The target is an archaeal nickel-type superoxide dismutase maturation protease, or possibly one domain of it.

Target sequence: MVKVVINGDSMLPTLKPGDIIKFSVDKSLKEGDVVLAFHPLRENMKIVKRIKSIVKGRFFLEGDNPDPLASDDSHNFGTVSFDSIIGKMEHS

Starting binder, a 94-residue minibinder: QSEREMLEAALPLVRDIVDALRRYSSPADIIRALRALRRKHAGVELQRSDGPHVISARGLLNKLIDYLERGMSPAAVLALVERIEERIEARLRQ

In silico complex, binder last:
């Protein structure tokens, strides 16, 4: 279990800045899951995004915020590996 | 690259996107125009709305193309890009 304080607008309106979100380290991942992941190109950076698709074991991540500048996501950095994903958001 | 230099390079990209969205009525024609902009503005970066990190011109254009392919109307996409243009112009006035 990993707790994260949300620090940006990328997941609006689903998650807002200041929200405390719990991520399970159980990596039974599917499309639609909100995940905590390592950024593939920026050292020591973690991101919170939604899995929009899974193709050949790789994950296309995207923020929920429709503002196209609200998040750095797979449109910019491409798909991420399974090993990049730390955990998935628990629904309460 | 300073923030001002980045904004100055980003403004022509965003204005070209607005122009494509206003010039063409069909999503297919708009997508074709947006794809061409990826080459024209290679190397341009934009600051994220909520932080210091950057998104490439290619990343922005890919996202807008994806929105259109998912069925977002050209008018809705235009509104999003017009807000980006306004934010850049406002920052350049500071």
């Amino acid at each position: 279990m990993v707790k994260v304080v949300i620090n940006g607008d990328s997941m609006l309106p689903t998650l807002k800045p200041g929200d405390i979100i719990k991520f399970s380290v159980d990596k039974s991942l599917k499309e639609g899951d909100v995940v905590l992941a390592f950024h593939p190109l920026r050292e020591n950076m973690k991101i919170v995004k939604r899995i929009k698709s899974i193709v050949k074991g790789r994950f296309f991540l995207e923020g929920d915020n429709p503002d196209p500048l609200a998040s750095d996501d797979s449109h910019n950095f491409g798909t991420v590996s399974f090993d990049s994903i730390i955990g998935k958001m628990e629904h309460s | 690259q300073s923030e001002r230099e980045m904004l100055e390079a980003a403004l022509p990209l965003v204005r070209d996107i607005v122009d494509a969205l206003r010039r063409y009525s069909s999503p297919a024609d708009i997508i074709r125009a947006l794809r061409a902009l990826r080459r024209k503005h290679a190397g341009v970066e934009l600051q994220r709305s909520d932080g210091p990190h950057v998104i490439s011109a290619r990343g922005l254009l890919n996202k807008l193309i994806d929105y259109l392919e998912r069925g977002m109307s050209p008018a809705a996409v235009l509104a999003l890009v017009e807000r980006i243009e306004e934010r850049i112009e406002a920052r350049l006035r500071q």

The site consists mostly of loops. One target loop presents nonpolar Pro66, Pro68 and Leu69 among acidic Asp67, Asp72 and Asp73, with the target's Glu62, His75 and Asn76 nearby. Every structure here, and every gain, loss or tie in binding, is computed rather than measured.

Each variant is made from the current lead and compared with it. Residues belong to the binder unless assigned to the target.

Problem: Lys63, on helix 3, forms a salt bridge with target Asp73, hydrogen-bonds to the backbone of target Pro68 and Ser71, and rests against target Pro68 and His75. Does K63T leave predicted binding increased, decreased or unchanged?

Solution: Greatly decreased, and the starting design stays. No reliable bound structure emerges. Threonine is probably too short to reach lysine's partners, and it lacks the charge that suits this acidic loop.

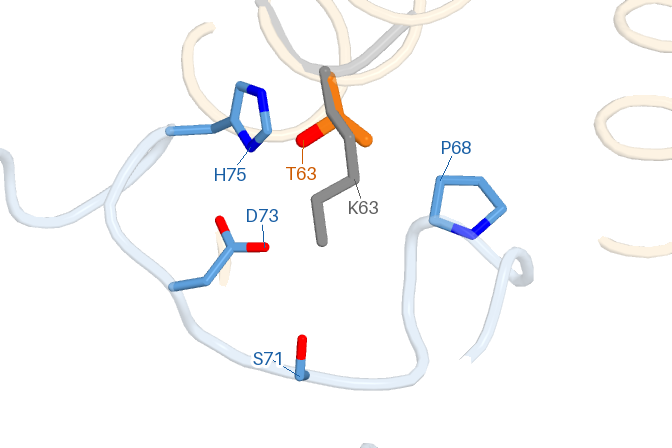
K63T is laid onto the starting pose beside target Pro68, Ser71, Asp73 and His75, with the old side chain gray, the new orange and target residues blue. In every panel, a dashed line is a polar contact in that particular model; the discussion ignores those that don't recur across predictions.

Problem: Ile84, on helix 4, touches target Pro68 and Leu69. Is I84V good or bad for predicted binding?

Solution: Good, and this variant becomes the current lead. Valine keeps both contacts, while Leu80 shifts from target Pro68 to Pro66 and Asn62 loses a hydrogen bond to target His75. The smaller side chain may let the loop settle differently.

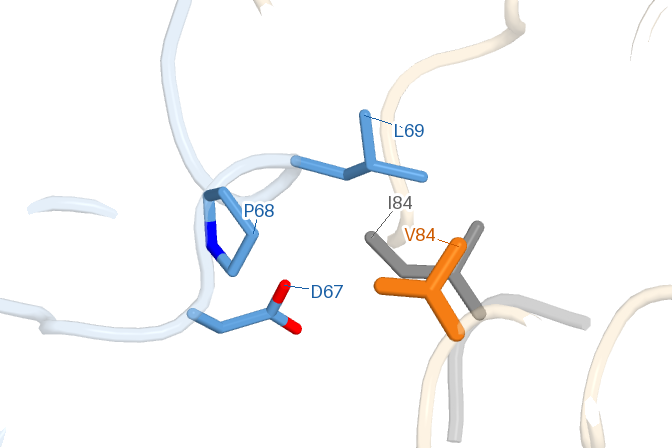
I84V is shown with target Asp67, Pro68 and Leu69.

Problem: Ile55, on strand 2, touches target Leu69. On helix 3, Asp66 hydrogen-bonds to target His75, and Tyr67 to the backbone of target Pro66. With I55V, D66H and Y67H, would binding get stronger?

Solution: No, it is predicted to weaken sharply. Val55 and His67 keep their partners, and His66 hydrogen-bonds to target Glu62 instead of His75. Lys63 loses its bonds to the backbone of target Pro68 and Ser71, gaining one to target Asn65. This rearrangement may be costly, but no single swap can be blamed.

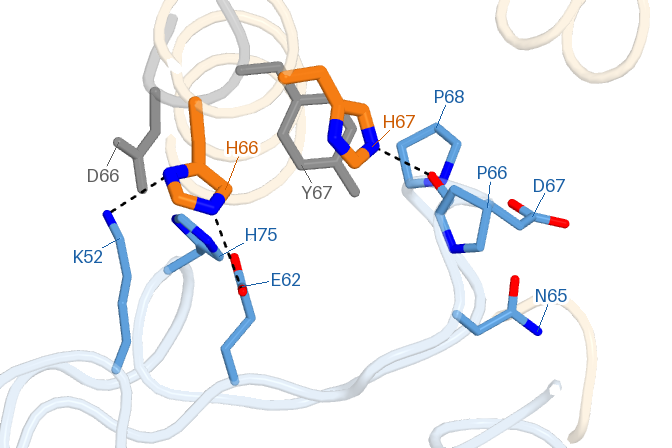
D66H and Y67H appear with target Glu62, Pro66 and His75.

Problem: On helix 3, Leu60 touches target Pro68, Tyr67 bonds to target Pro66, and Arg70 pairs with target Glu62. Could L60Y, Y67F and R70S boost affinity?

Solution: No, predicted affinity falls steeply, and the binder finds no dependable placement. Removing a hydroxyl and a salt bridge while adding bulk near target Pro68 may together be too disruptive.

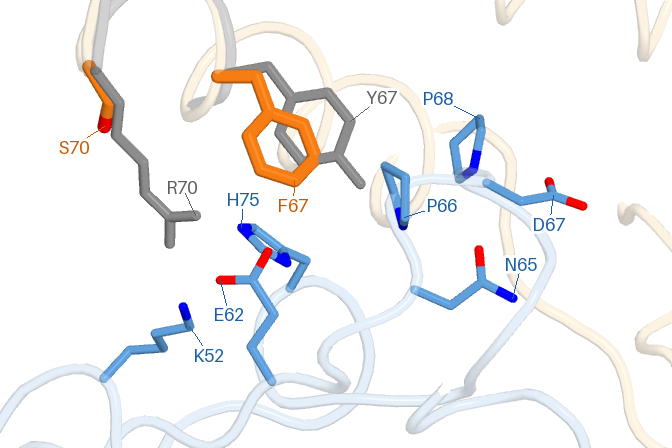
Y67F and R70S are laid onto the lead's pose near target Lys52, Glu62 and Pro66.

Problem: Loop residue Asp50 sits near the like charge of target Asp9, Ile55 touches target Leu69, and Lys63 bridges to target Asp73. Do D50F, I55V and K63M leave predicted binding increased, decreased or unchanged?

Solution: Greatly decreased, with no trustworthy complex. Methionine approaches lysine's length but lacks its charged, hydrogen-bonding tip. That loss would fit the threonine result, although the other swaps may contribute.

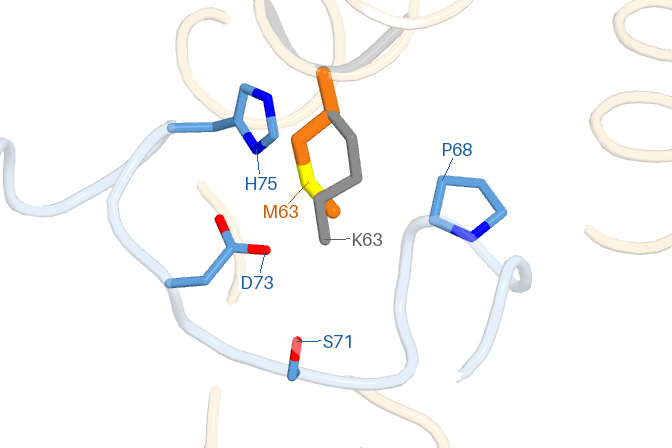
K63M is laid onto the lead's pose beside target Pro68, Ser71, Asp73 and His75.

Problem: Leu46, on strand 1, meets target Leu69, while Asn62 touches target His75 and Leu80, on helix 4, touches target Pro66. Are L46N, N62D and L80G good or bad for predicted binding?

Solution: Very bad, and the binding arrangement becomes uncertain. Losing two leucines plausibly strips nonpolar cover from the target loop. Glycine may also loosen the helix, and aspartate adds negative charge near an acidic surface.

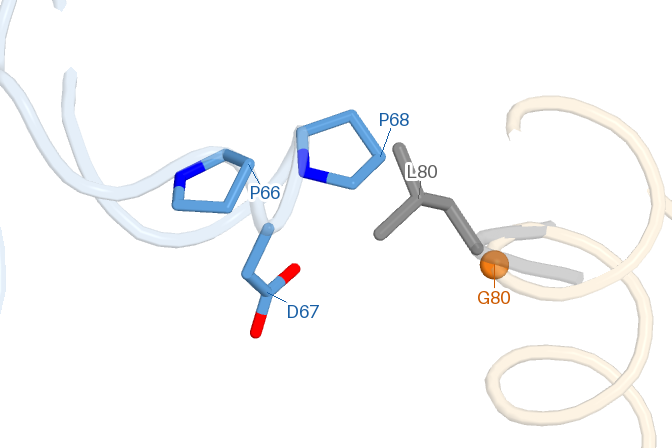
L80G is laid onto the lead's pose near target Pro66, Asp67 and Pro68.

Problem: Leu46 and Leu80 touch target Leu69 and Pro66, respectively. Ser56, on strand 2, hydrogen-bonds to target Asn76 through both backbone and side chain. Would L46F, S56Q and L80I strengthen binding?

Solution: No, modelled binding becomes much weaker. Phe46 keeps target Leu69, Ile80 moves to target Pro68, and Tyr67 stops packing against target Pro66. Gln56 retains only the backbone bond, suggesting that a short hydroxyl side chain fits better, though its effect is not isolated.

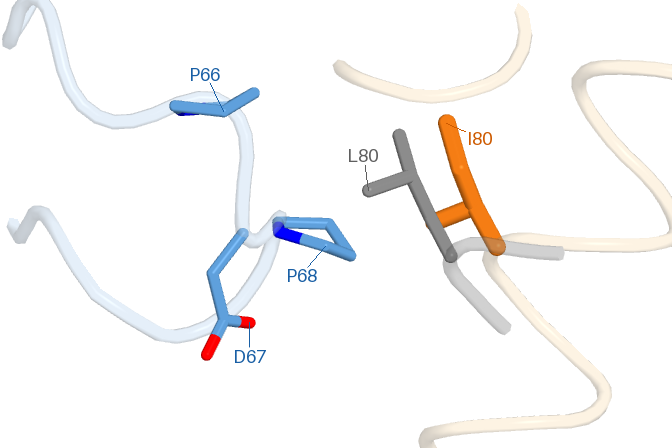
L80I is shown with target Pro66, Asp67 and Pro68.

Problem: Leu21, on helix 1, has no steady target contact. Ser56 bonds to target Asn76, and Val84 touches target Pro68 and Leu69. Could L21F, S56T and V84I boost affinity?

Solution: No, it is expected to stay about level, so the current lead stays. Threonine's hydroxyl preserves the bonding to target Asn76, Ile84 keeps valine's partners, and Phe21 makes no lasting contact. Valine's earlier advantage may depend on context or be offset here.

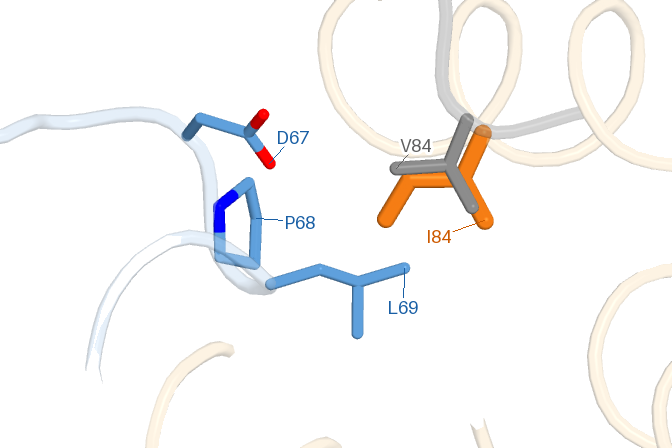
V84I appears beside target Asp67, Pro68 and Leu69.

Problem: Leu46 lies against target Leu69. Does L46F alone leave predicted binding increased, decreased or unchanged?

Solution: Decreased. The ring still touches target Leu69, and Pro52 and Val54 gain backbone hydrogen bonds to target Arg42 and Asn76. These contacts do not explain the decline.

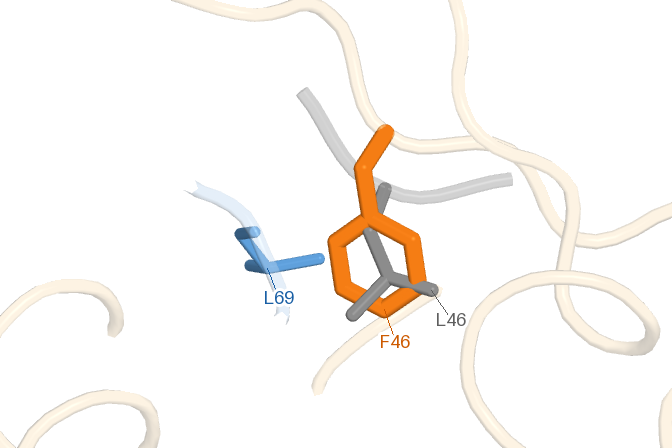
L46F is shown with target Leu69.

Problem: Pro12, on helix 1, and Arg35, on helix 2, make no steady target contact, while Leu46 touches target Leu69. Are P12A, R35E and L46F good or bad for predicted binding?

Solution: Good, and all three enter the current lead. Phe46 keeps its partner. Arg48 gains a salt bridge to target Asp9 and a bond to the backbone of target Leu69, while Lys63 loses its bond to target Pro68. Since L46F alone does worse, one or both companion swaps seem to matter, perhaps because alanine steadies a helix better than proline.

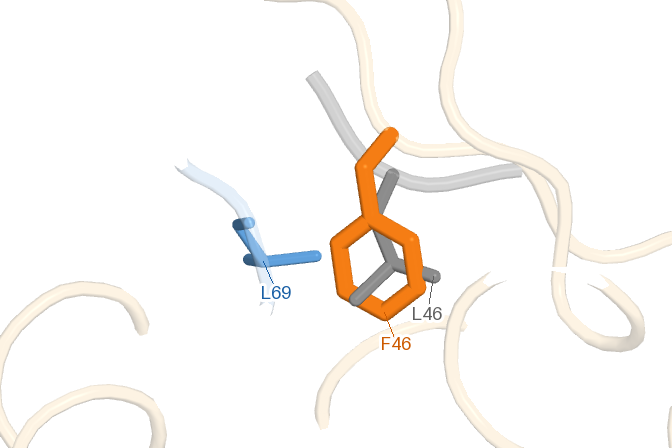
L46F appears beside target Leu69.

Problem: Ala20, on helix 1, has no regular target partner. Tyr67 packs against and bonds to target Pro66, and Val84 touches target Pro68 and Leu69. With A20V, Y67W and V84I, would binding get stronger?

Solution: No, it is predicted to weaken greatly, leaving no reliable pose. All three swaps add bulk, so crowding within the binder or at the interface is possible, but the cause is unresolved.

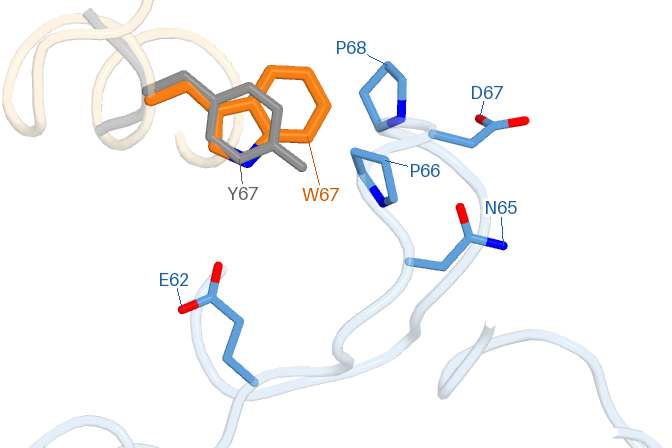
Y67W is laid onto the lead's pose near target Glu62, Pro66 and Pro68.

Problem: Ile55 touches target Leu69 and Asp72, Ser56 bonds to target Asn76, and Tyr67 rests on target Pro66. Could I55V, S56T and Y67Q boost affinity?

Solution: No, computed affinity drops. Thr56 keeps its bonds, but Val55 loses target Asp72, and Gln67 bonds to target Pro66 without packing against it. Lys63 switches its salt bridge from target Asp73 to Glu62. Thinner packing is a plausible cause.

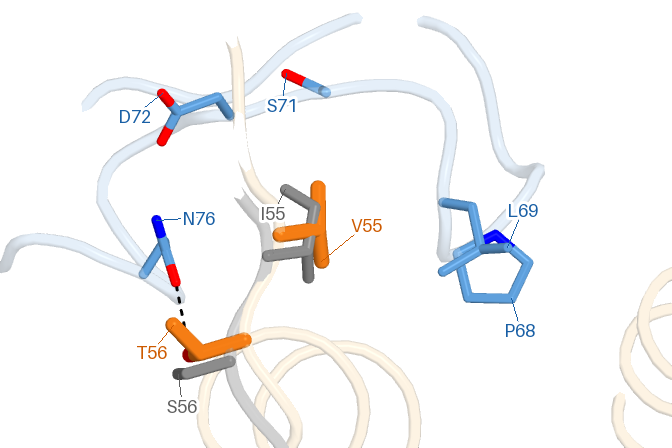
I55V and S56T appear with target Leu69, Asp72 and Asn76.

Problem: Lys63 lies against target Pro68 and His75 and pairs with target Asp73. Does K63E leave predicted binding increased, decreased or unchanged?

Solution: Greatly decreased, with no convincing bound structure. Glutamate probably repels the acidic loop. Like threonine and methionine, it also removes the positive tip that this position appears to need.

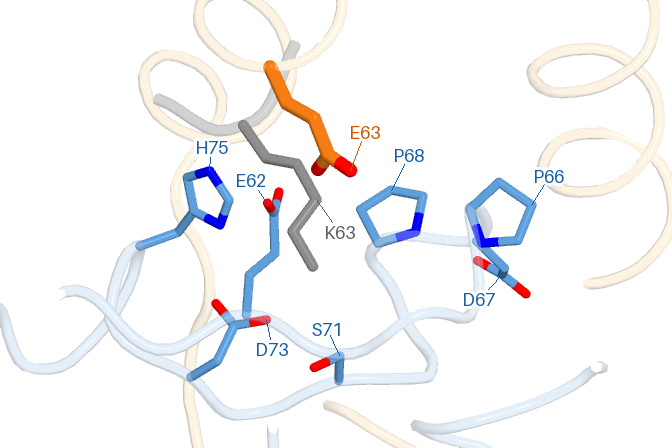
K63E is shown with target Glu62, Pro68, Asp73 and His75.

Problem: Arg87, on helix 4, forms a salt bridge with target Asp67. Is R87Q good or bad for predicted binding?

Solution: Very bad. Glutamine only grazes target Asp67, and the loop carrying Pro52 and His53 loses contacts with target Arg42, Met45 and Asp72. This single swap suggests that arginine's reach and charge help anchor the binder.

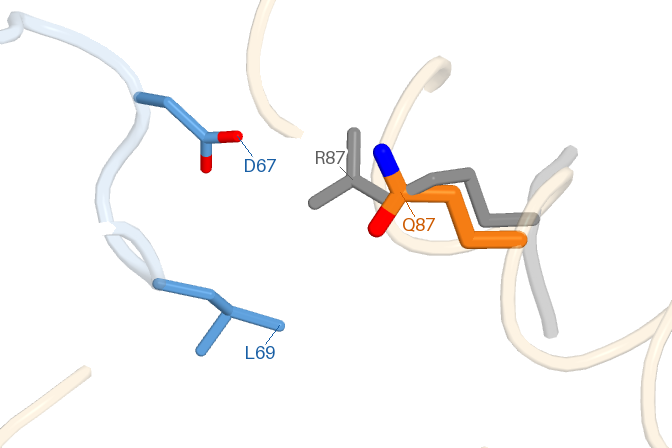
R87Q appears with target Asp67 and Leu69.

Problem: Glu3, on helix 1, has no steady target contact. Phe46 touches target Leu69, and Val84 touches target Pro68 and Leu69. Would E3R, F46L and V84I strengthen binding?

Solution: No, modelled binding weakens. Leu46 and Ile84 keep the same partners, but Pro52 and His53 lose contacts with target Arg42, Met45 and Asp72. Altered packing around target Leu69 may shift that binder loop, though E3R could also matter.

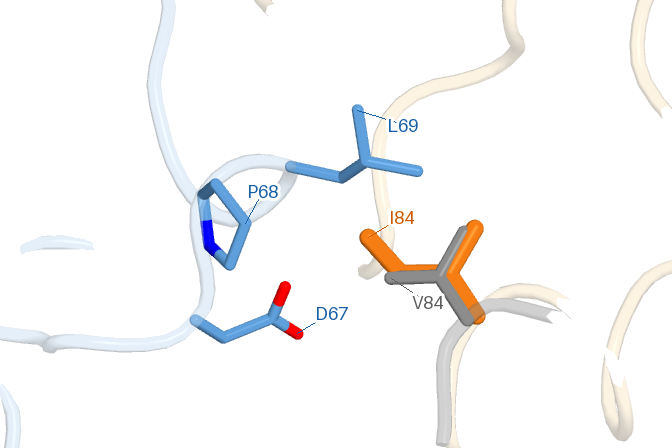
V84I is shown with target Asp67, Pro68 and Leu69.

Problem: Leu60 nestles against target Pro68 and Leu69. Could L60M boost affinity?

Solution: No, predicted affinity stays about level, and leucine is retained. Methionine holds both contacts, and Leu80 picks up target Pro66. A flexible nonpolar side chain of similar size apparently does the same job.

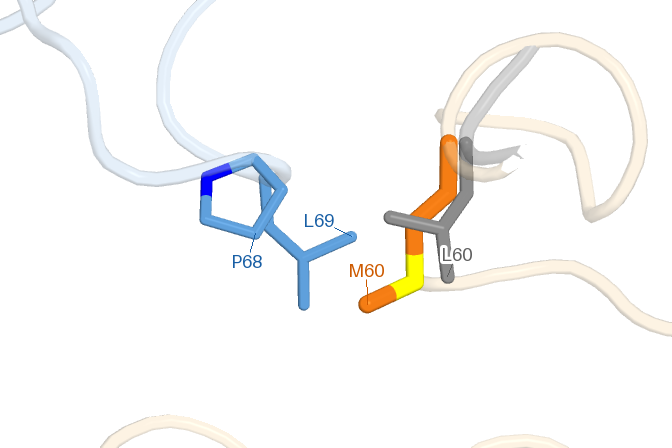
L60M appears beside target Pro68 and Leu69.

Problem: Ala10, on helix 1, and Glu86, on helix 4, lack steady target contacts. Tyr67 packs against target Pro66 and bonds to its backbone. Do A10G, Y67W and E86R leave predicted binding increased, decreased or unchanged?

Solution: Increased, and all three are carried forward. Trp67 covers target Pro66 and Pro68 and hydrogen-bonds to target Glu62. Lys63 regains its bond to the backbone of target Pro68 but loses the bridge to target Asp73, so that pairing seems dispensable. Tryptophan's broad ring and NH group plausibly suit prolines beside an acid. Yet Y67W also occurs in a much poorer variant, so the gain belongs to the combination.

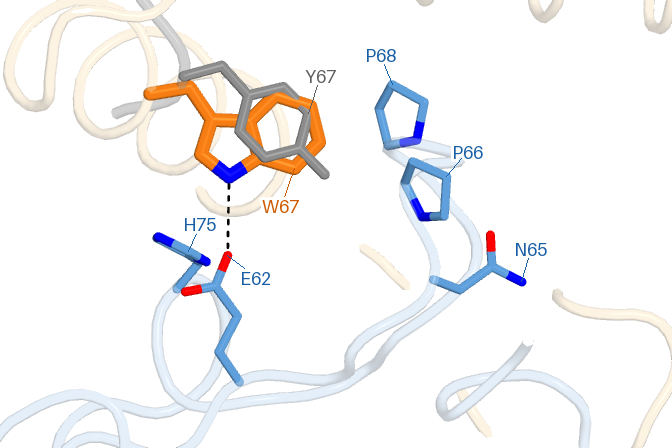
Y67W is shown with target Glu62, Pro66 and Pro68.

This last variant is the best overall and is predicted to bind far better than the start. It carries A10G, P12A, R35E, L46F, Y67W, I84V and E86R.

Final sequence: QSEREMLEAGLALVRDIVDALRRYSSPADIIRALEALRRKHAGVEFQRSDGPHVISARGLLNKLIDWLERGMSPAAVLALVERVERRIEARLRQ

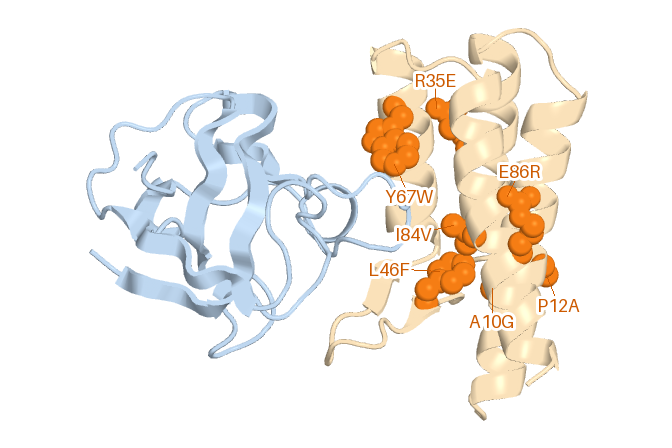
The final complex shows the target in pale blue and the binder in pale orange, with side chains that differ from the start as orange spheres.

What, then, does this target want? The predictions favor a nonpolar cradle around target Pro66, Pro68 and Leu69: leucine or methionine at binder position 60, leucines at 64 and 80, and compact valine at 84. Phenylalanine at 46 and tryptophan at 67 fit too, depending on the accompanying swaps.

Around that cradle, the predictions favor long, positive side chains. Single swaps give the clearest support to Lys63, which reaches the target loop's backbone, and Arg87, which pairs with target Asp67. The best design also keeps Arg48 with target Asp9, Arg70 with target Glu62, Asp66 with target His75, Ile55 against target Leu69, and a small hydroxyl side chain at 56 for target Asn76.

They argue against removing the positive charge at 63 or 87. More tentatively, since these swaps come in groups, they also disfavor shrinking 55, 67 or 80 and enlarging 56 to glutamine or 60 to tyrosine.